# Editing a minibinder against an FMN-binding negative transcriptional regulator

The target is an FMN-binding negative transcriptional regulator from Pseudomonadota.

Target sequence: MYVPAHYRTDDPAAILGWLTRFPFGTLVTAGADGLPLATSLPVITEDKGITEGRAAHDITGLTIAAHMARRNPHAAALSTGMPALLVVNGPDAYISPAWYESPVNVPTWDYVGLQIRGRLTVIDDRDGLLDLMHRQIAAFEARTATGWTLDAAPEPHVDRLIQGVVGLRIRVERIDCMQKLSQNKPTDRPTIQAALRASGSDYGPVVAGLMDLVK

Starting binder sequence: SREERREKARQIFTQDVKIYRDFVPIFKAYGLTLEEFLKKVEKALLKVTSDPEDREIIREVFAEGIEELRKQ

In silico complex, binder last:
């Protein structure tokens, strides 16, 4: 992924924040026919270093965990050790040239996006899948503050869940994070922000607010 | 009327705060609390608002909304 320096962030805390807020990504692996295989799936981050109460650290300690339906043809193409790409899309908004004071502008999109590359581990044993399901459920139930856990599910339903999925982990080797937020238009920024907030765009207020976080 | 514009601004503030709460971890990565982030939003809105009454409404809505957040 090409990320111009002024749109790039390498801050692990920001990257983990984006993965937490937008956990539904696309897993991509090479297909046997020369075409990529792709599956949309929710992910969680597992970081051995963060549990020590320190700031987010070196991405090489980061593991991403997910699962997919066993019936998905993509699941049959997964193997431990293979390269994997995870694409995560954050907020986005169209930026109209009509919002600029300068007459020599072109339309663009502002957005946050991540590409995460690493090595895959397939998880297909019962104990590994059960542990993964507990971890994913705990992470996503925390977002709703509901407290539901897999222990509340009847054993036959848990068994059917486990039999129906293949689990995976990605040991992260590289993350590219784009935060394109009109940094190249500092004079027009207040007008763009106001237009975004008035536009009715789903993420317009967020994109406008994020412009104040970046240089 | 002024009261109608103030009530609309309050509703927009409440809706936007619901969206922004989900992004608190990102704000923290940039060294900001939710309150500090909202003060930046207010400042940006005032830069593009010339009407004195609308400026007063913005300041009132943000001051009251931030105070309500402190009580939660």
């Amino acid at each position: 992924m090409y990320v111009p320096a002024h749109y790039r962030t390498d801050d692990p805390a920001a990257i983990l924040g984006w993965l937490t807020r937008f956990p539904f990504g696309t897993l991509v692996t090479a297909g046997a026919d020369g075409l990529p295989l792709a599956t949309s799936l929710p992910v969680i981050t597992e970081d051995k270093g963060i549990t020590e109460g320190r700031a987010a650290h070196d991405i090489t300690g980061l593991t991403i965990a997910a699962h997919m339906a066993r019936r998905n043809p993509h699941a049959a193409a997964l193997s431990t050790g293979m390269p994997a790409l995870l694409v995560v899309n954050g907020p986005d908004a169209y930026i109209s040239p009509a919002w600029y004071e300068s007459p020599v502008n072109v339309p663009t999109w502002d957005y946050v996006g991540l590409q995460i590359r690493g090595r895959l581990t397939v998880i297909d044993d019962r104990d590994g899948l059960l542990d993964l399901m507990h971890r994913q459920i705990a992470a996503f139930e925390a977002r709703t503050a509901t407290g539901w856990t897999l222990d509340a599910a009847p054993e036959p339903h848990v068994d059917r869940l486990i039999q129906g999925v293949v689990g995976l982990r990605i040991r992260v080797e590289r993350i590219d994070c784009m935060q394109k937020l009109s940094q190249n238009k500092p004079t027009d920024r207040p007008t763009i922000q106001a237009a975004l907030r008035a536009s009715g765009s789903d993420y317009g207020p967020v994109v406008a607010g994020l412009m104040d976080l970046v240089k | 009327s002024r009261e109608e514009r103030r009530e609309k601004a309050r509703q927009i503030f409440t809706q936007d705060v619901k969206i922004y709460r989900d992004f608190v971890p990102i704000f923290k990565a940039y060294g900001l609390t939710l309150e500090e982030f909202l003060k930046k939003v207010e400042k940006a809105l005032l830069k593009v608002t010339s009407d004195p009454e609308d400026r007063e409404i913005i300041r009132e809505v943000f001051a009251e909304g931030i105070e309500e957040l402190r009580k939660q």

Every structure and effect described here comes from a computer model's assessment of the interface, not from measurement.

## The end of the binder's first helix

What does A29L do, where the binder's Ala29 rests against the target's Ala13 and Ala14?

Prediction: The modelled interface deteriorates, and the starting design remains the parent, the best design so far on which each mutant is built. Leu29 keeps target Ala13 but loses Ala14, while binder Leu45 gains contact with target Ala194. Leucine's shape may fit poorly against this pair of small side chains.

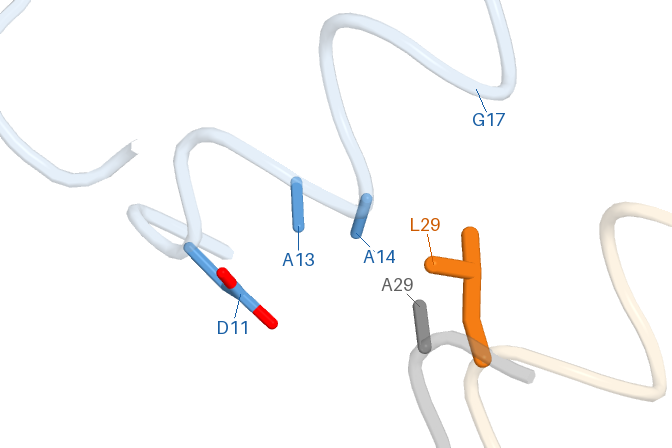
A29L beside target Asp11, Ala13, Ala14 and Gly17, with the old side chain in gray, the new one in orange and target residues in blue. Each close-up shows one of several predicted models, with close polar atoms joined by dashes; the description keeps to bonds found in a majority of the models.

How does A29I fare against the same two target alanines?

Prediction: The mutant is about level with the parent and is not kept. Ile29 touches both alanines, though binder Phe27 and Phe37 lose target Leu213. Since isoleucine and leucine are the same size, shape seems to matter more here than bulk.

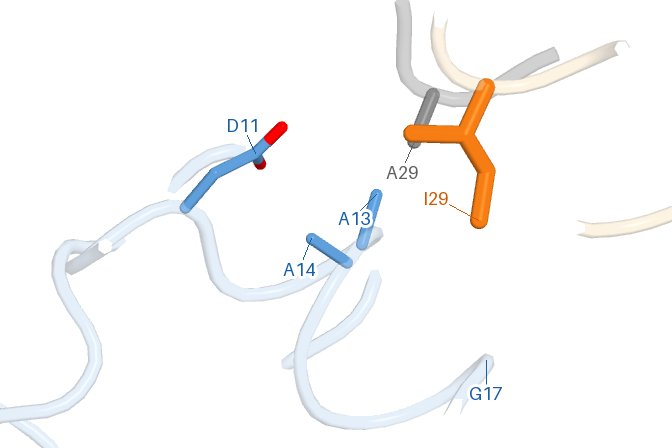
A29I with target Asp11, Ala13, Ala14 and Gly17.

## Around the target's prolines and arginines

In helix 2, the binder's Val48 lies against the target's Pro190 and Ala194. What follows from V48Q?

Prediction: Predicted binding is essentially unchanged, and valine stays. Gln48 meets the same two residues, so its methylene groups may stand in for valine while its amide adds no evident benefit.

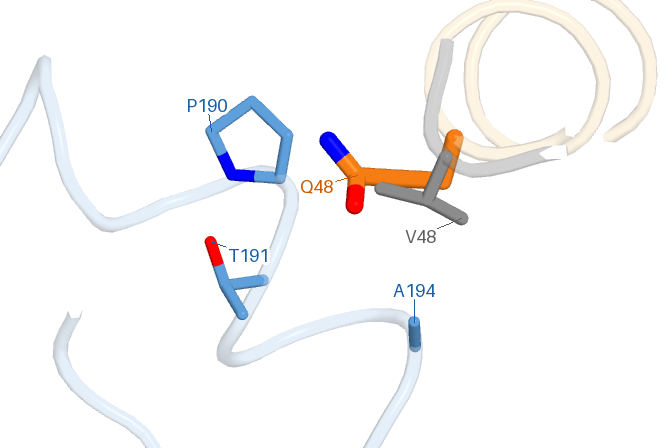
V48Q near target Pro190, Thr191 and Ala194.

What happens when D16K reverses the charge of binder Asp16, which touches target Pro205 from helix 1?

Prediction: The mutant comes out far behind in the prediction and is dropped. The model cannot place it reliably on the target, so its contacts are unknown. Repulsion between the lysine and the target's nearby Arg197 is a plausible cause.

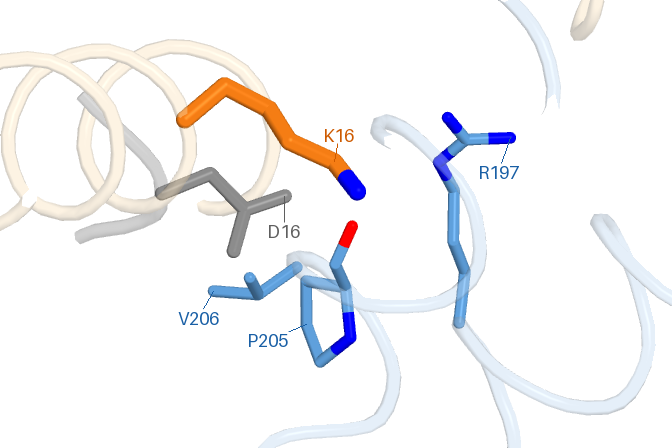
D16K laid onto the parent's pose, with target Arg197, Pro205 and Val206.

Binder Val41, in helix 2, only grazes the target's Arg197 and Asp212. What is the effect of V41D?

Prediction: Predicted binding is reduced, so the parent stands. Asp41 forms a salt bridge with target Arg197 but also sits close to the negative Asp212. That repulsion, with the cost of stripping water from a carboxylate, probably outweighs the new pairing.

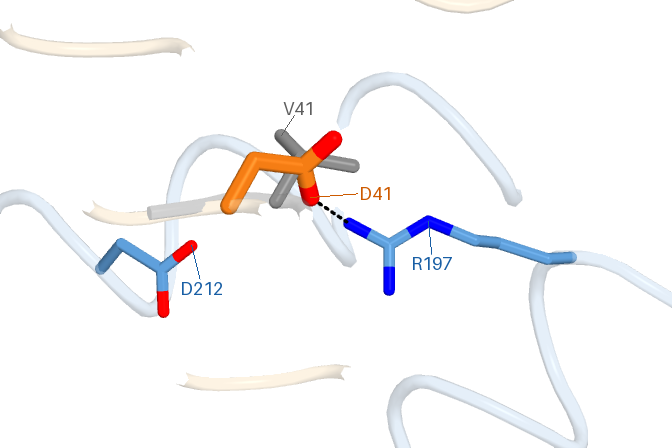
V41D with target Arg197 and Asp212.

What does D22R change in helix 1, where binder Asp22 leans on target Arg21?

Prediction: By the model, this mutant is less likely to bind, and it is set aside. Arg22 still touches target Arg21 and makes a backbone hydrogen bond to it. However, two positive charges now sit together where opposite ones did, which likely explains the loss.

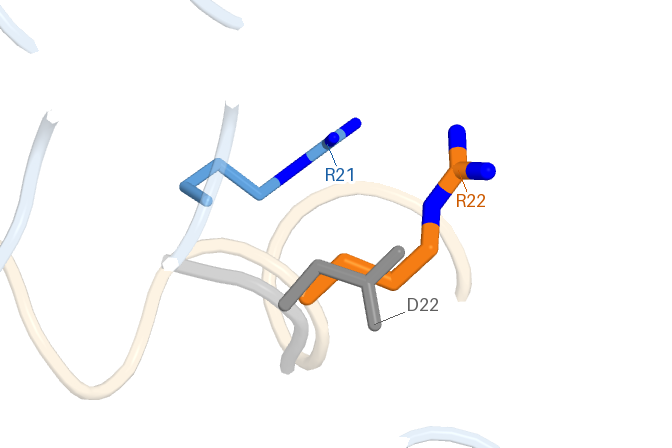
D22R next to target Arg21.

## The middle of the binder's second helix

Binder Ala44 is only in marginal contact with target Gln193, Arg197 and Asp212. How does A44Y fare?

Prediction: It falls behind the parent in the prediction and is not retained. Tyr44 hydrogen-bonds to the target backbone at Pro190 and Ala194 and presses against Pro190, Gln193 and Arg197, but binder Lys40 loses target Asp212. The ring may disturb how the helix sits, despite its added contacts.

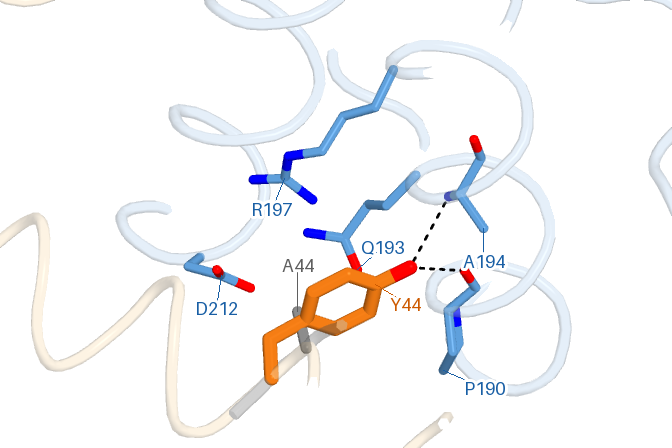
A44Y among target Pro190, Gln193, Ala194, Arg197 and Asp212.

What about L45Y, one position along, where binder Leu45 just brushes target Arg197?

Prediction: The modelled interface improves greatly, and this mutant becomes the parent. Tyr45 lies against target Arg197. Binder Tyr20 gains a hydrogen bond to that arginine and a contact with target Gly209, while binder Ile19 shifts from target Val206 to Pro205. Aromatic rings pair well with arginine's flat guanidinium group, though the gain may owe as much to the adjustments in helix 1.

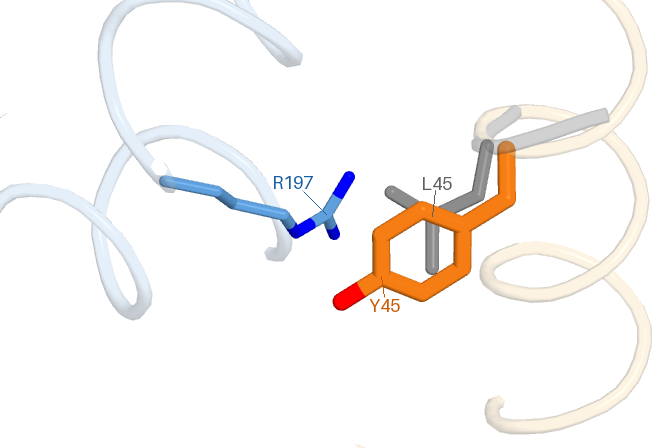
L45Y beside target Arg197.

Binder Phe37 covers the target's Gly209 and Leu213. What does adding a hydroxyl through F37Y do?

Prediction: Predicted binding is improved, and F37Y joins L45Y in the parent. Tyr37 keeps target Gly209 and lets go of Leu213. Binder Asp16 gains a salt bridge with target Arg197, and binder Gln15 and Ile19 reach target Pro205 and Val206, respectively. Binder Tyr20 loses its hold on target Arg197 and Pro205. The hydroxyl shows no target partner, so the benefit may come from a resettling of the interface.

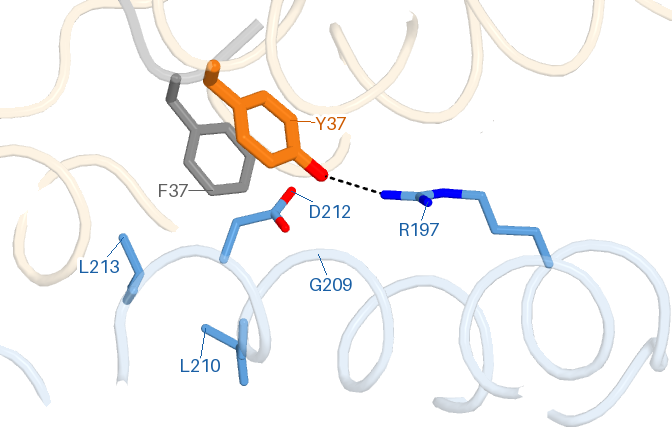
F37Y with target Arg197, Gly209, Leu210, Asp212 and Leu213.

## Across the binder's helices and loop

What comes of I26L/Y30Q/L32Y/K47Y? In the parent, Ile26 touches target Gly17, Trp18 and Arg21, and Tyr30 hydrogen-bonds to target Gln179 while contacting Ala14 and Leu213. The binder's loop residue Leu32 skims target Leu213, and its Lys47 rests on target Pro190.

Prediction: The modelled interface deteriorates, and none of these edits is kept. Leu26 contacts target Ala14, Trp18 and Leu213, while Gln30 retains only Leu213. Tyr32 hydrogen-bonds to the backbone of target Asp212, and Tyr47 to target Glu101 while staying on Pro190. Binder Pro25 and Ala29 lose contacts along the target helix bearing Gly17. Those losses and the missing Gln179 bond may be responsible, but no single edit can be blamed.

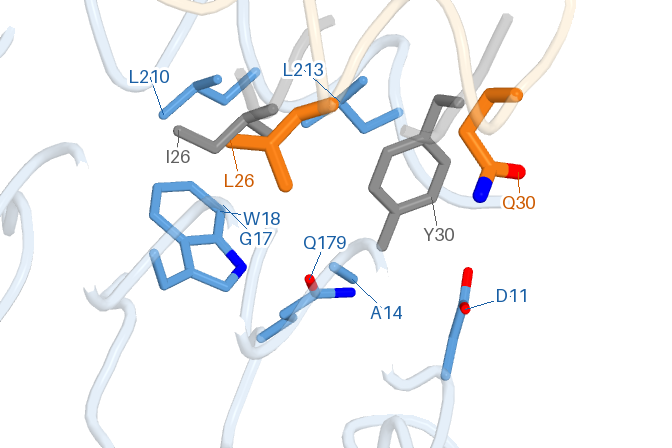
I26L/Y30Q with target Ala14, Gly17, Trp18, Gln179, Leu210 and Leu213.

What does A44S do, with binder Ala44 now at the fringe of target Pro190 and Gln193?

Prediction: There is little change in predicted binding, so alanine remains. Ser44 hydrogen-bonds to target Gln193, and binder Ile26 loses target Arg21. Serine apparently fits more easily than tyrosine, but its bond may merely replace one to water.

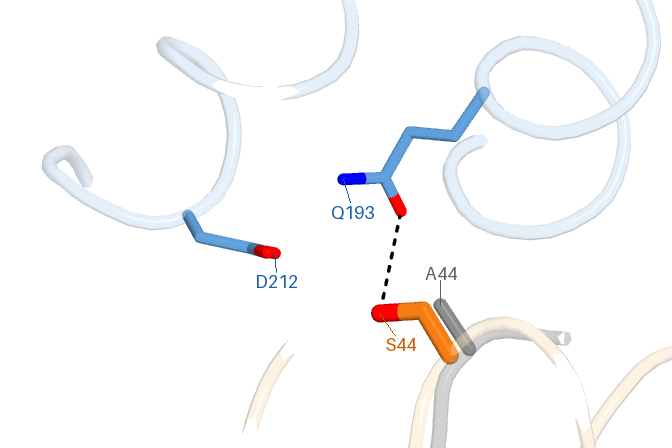
A44S near target Gln193 and Asp212.

How does A9V/P25L/Y45L/E53D fare? Binder Pro25 sits against target Gly17 and Thr20, whereas the parent's Ala9 in helix 1, Tyr45 in helix 2 and Glu53 in helix 3 have no consistent target contact at this stage.

Prediction: The mutant comes out ahead in the prediction and becomes the parent. Leu25 touches the same residues as proline, and the other edited positions still lack a lasting contact. Binder Ile26 loses target Arg21, and binder Tyr30 loses target Ala14. Replacing a proline within helix 1 could steady it, but that edit is not tested alone. Position 45 is leucine again, so the tyrosine appears dispensable in this setting.

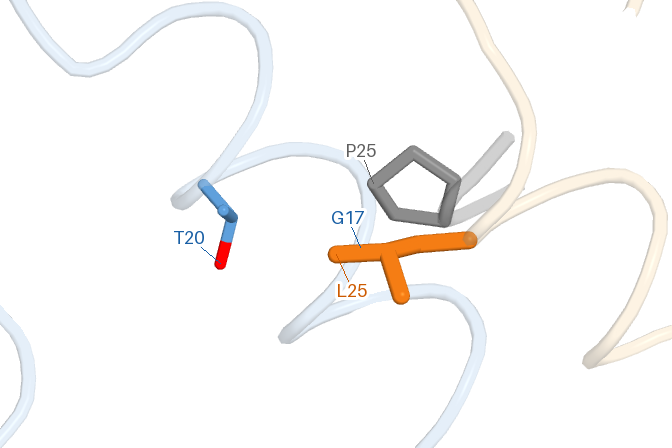
P25L beside target Gly17 and Thr20.

What is the effect of K47R, where binder Lys47 meets target Pro190?

Prediction: By the model, the mutant is about as likely to bind as the parent, which keeps its lysine. Arg47 also rests on Pro190, suggesting that either long, positive side chain serves.

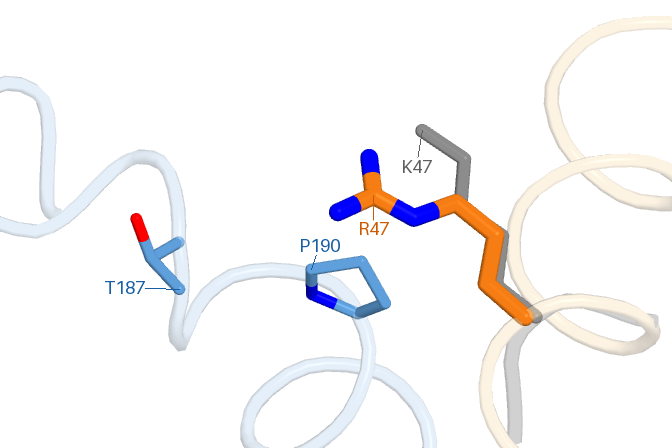
K47R with target Thr187 and Pro190.

What follows from F27E/Y37D/K40L/A44G? The binder's Phe27, Tyr37 and Lys40 contact target Leu213, Gly209 and Asp212, respectively, and its Ala44 lightly touches target Pro190 and Gln193.

Prediction: Predicted binding is sharply reduced, and the mutant is discarded. No dependable bound arrangement emerges. Two acids replace rings at a largely nonpolar patch near target Asp212, a complementary positive charge disappears, and glycine may loosen helix 2. Any of these could contribute.

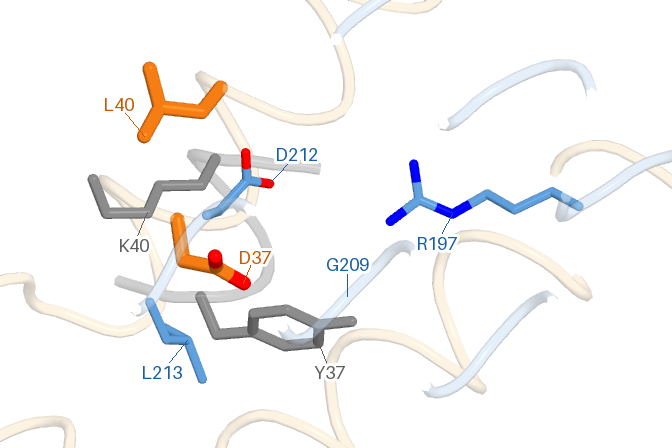
Y37D/K40L with target Arg197, Gly209, Asp212 and Leu213.

## The nonpolar face of the binder's first helix

What happens with F27L alone, where binder Phe27 lies against target Leu213?

Prediction: The model makes this mutant less likely to bind, and phenylalanine stays. Leu27 still touches Leu213, so the contacts do not explain the drop. The larger ring may fill the space better or brace the binder's own helices.

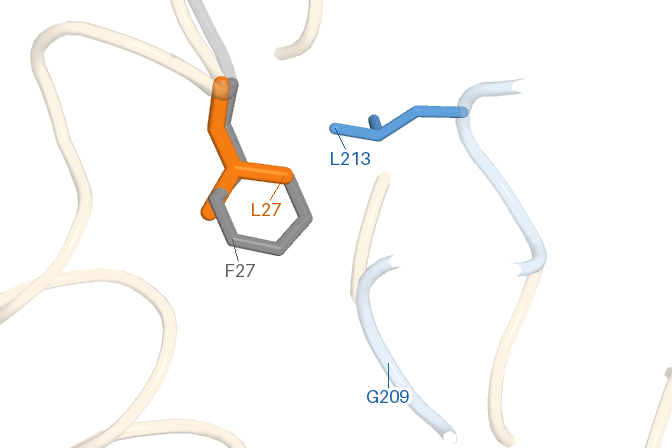
F27L near target Gly209 and Leu213.

Binder Ile26 nestles against the target's Gly17 and Trp18. What does I26T do?

Prediction: The modelled interface deteriorates, and isoleucine is retained. Thr26 keeps target Trp18 but loses Gly17, while binder Tyr30 regains target Ala14. A smaller, more polar side chain probably covers the surface over the glycine less well.

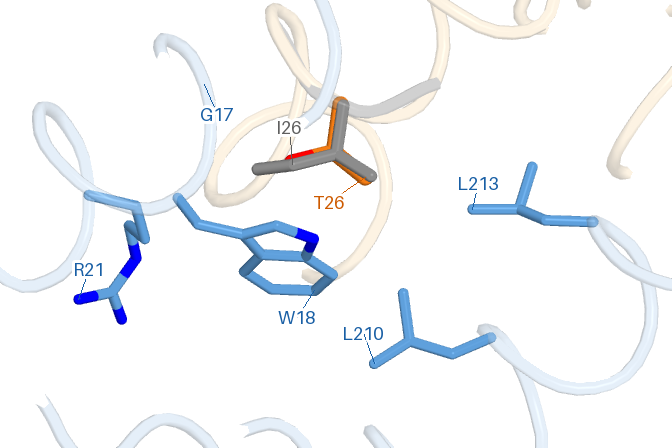
I26T with target Gly17, Trp18, Arg21, Leu210 and Leu213.

## The whole interface

The best design overall carries A9V/P25L/F37Y/E53D, with position 45 back at leucine. It comes out far ahead of the start in the prediction, and its interface is modelled with confidence.

Final binder sequence: SREERREKVRQIFTQDVKIYRDFVLIFKAYGLTLEEYLKKVEKALLKVTSDPDDREIIREVFAEGIEELRKQ

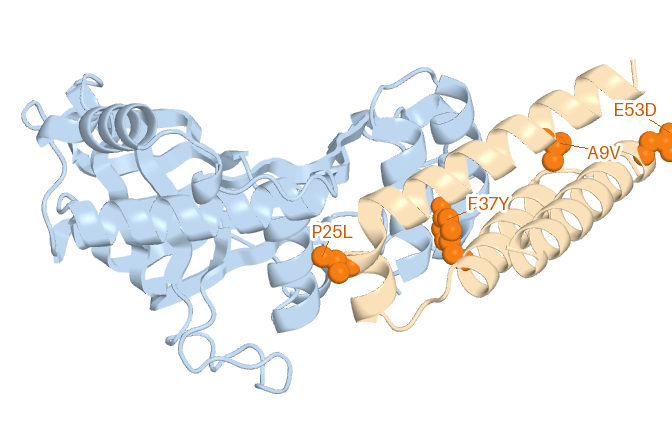
The final complex, with the target in pale blue, the binder in pale orange and side chains that differ from the start as orange spheres.

What does this target want from a binder?

The predictions favor a nonpolar face on helix 1. Binder Phe23, never edited, lies against target Trp18, Arg21, Phe22 and Val206. Binder Ile26 covers target Gly17 and Trp18, and binder Phe27 meets target Leu213, both doing better than the smaller replacements tried. Binder position 29 accepts alanine or isoleucine. Binder Leu25 and Tyr30, the latter bonded to target Gln179, are supported only by combined edits.

On helix 2, the predictions favor tyrosine at 37 over target Gly209, valine rather than aspartate at 41, and alanine or serine at 44. Arginine at 47 and glutamine at 48 are tolerated, while the large benefit of tyrosine at 45 seems to depend on the surrounding sequence.

The favored charges complement the target: binder Asp16, Asp22 and Lys40 face target Arg197, Arg21 and Asp212, respectively. The predictions argue against positive residues at binder positions 16 and 22, leucine at 29, tyrosine at 44 and, less certainly, acids at 27 and 37. An added hydrogen bond or salt bridge does not by itself ensure better predicted binding.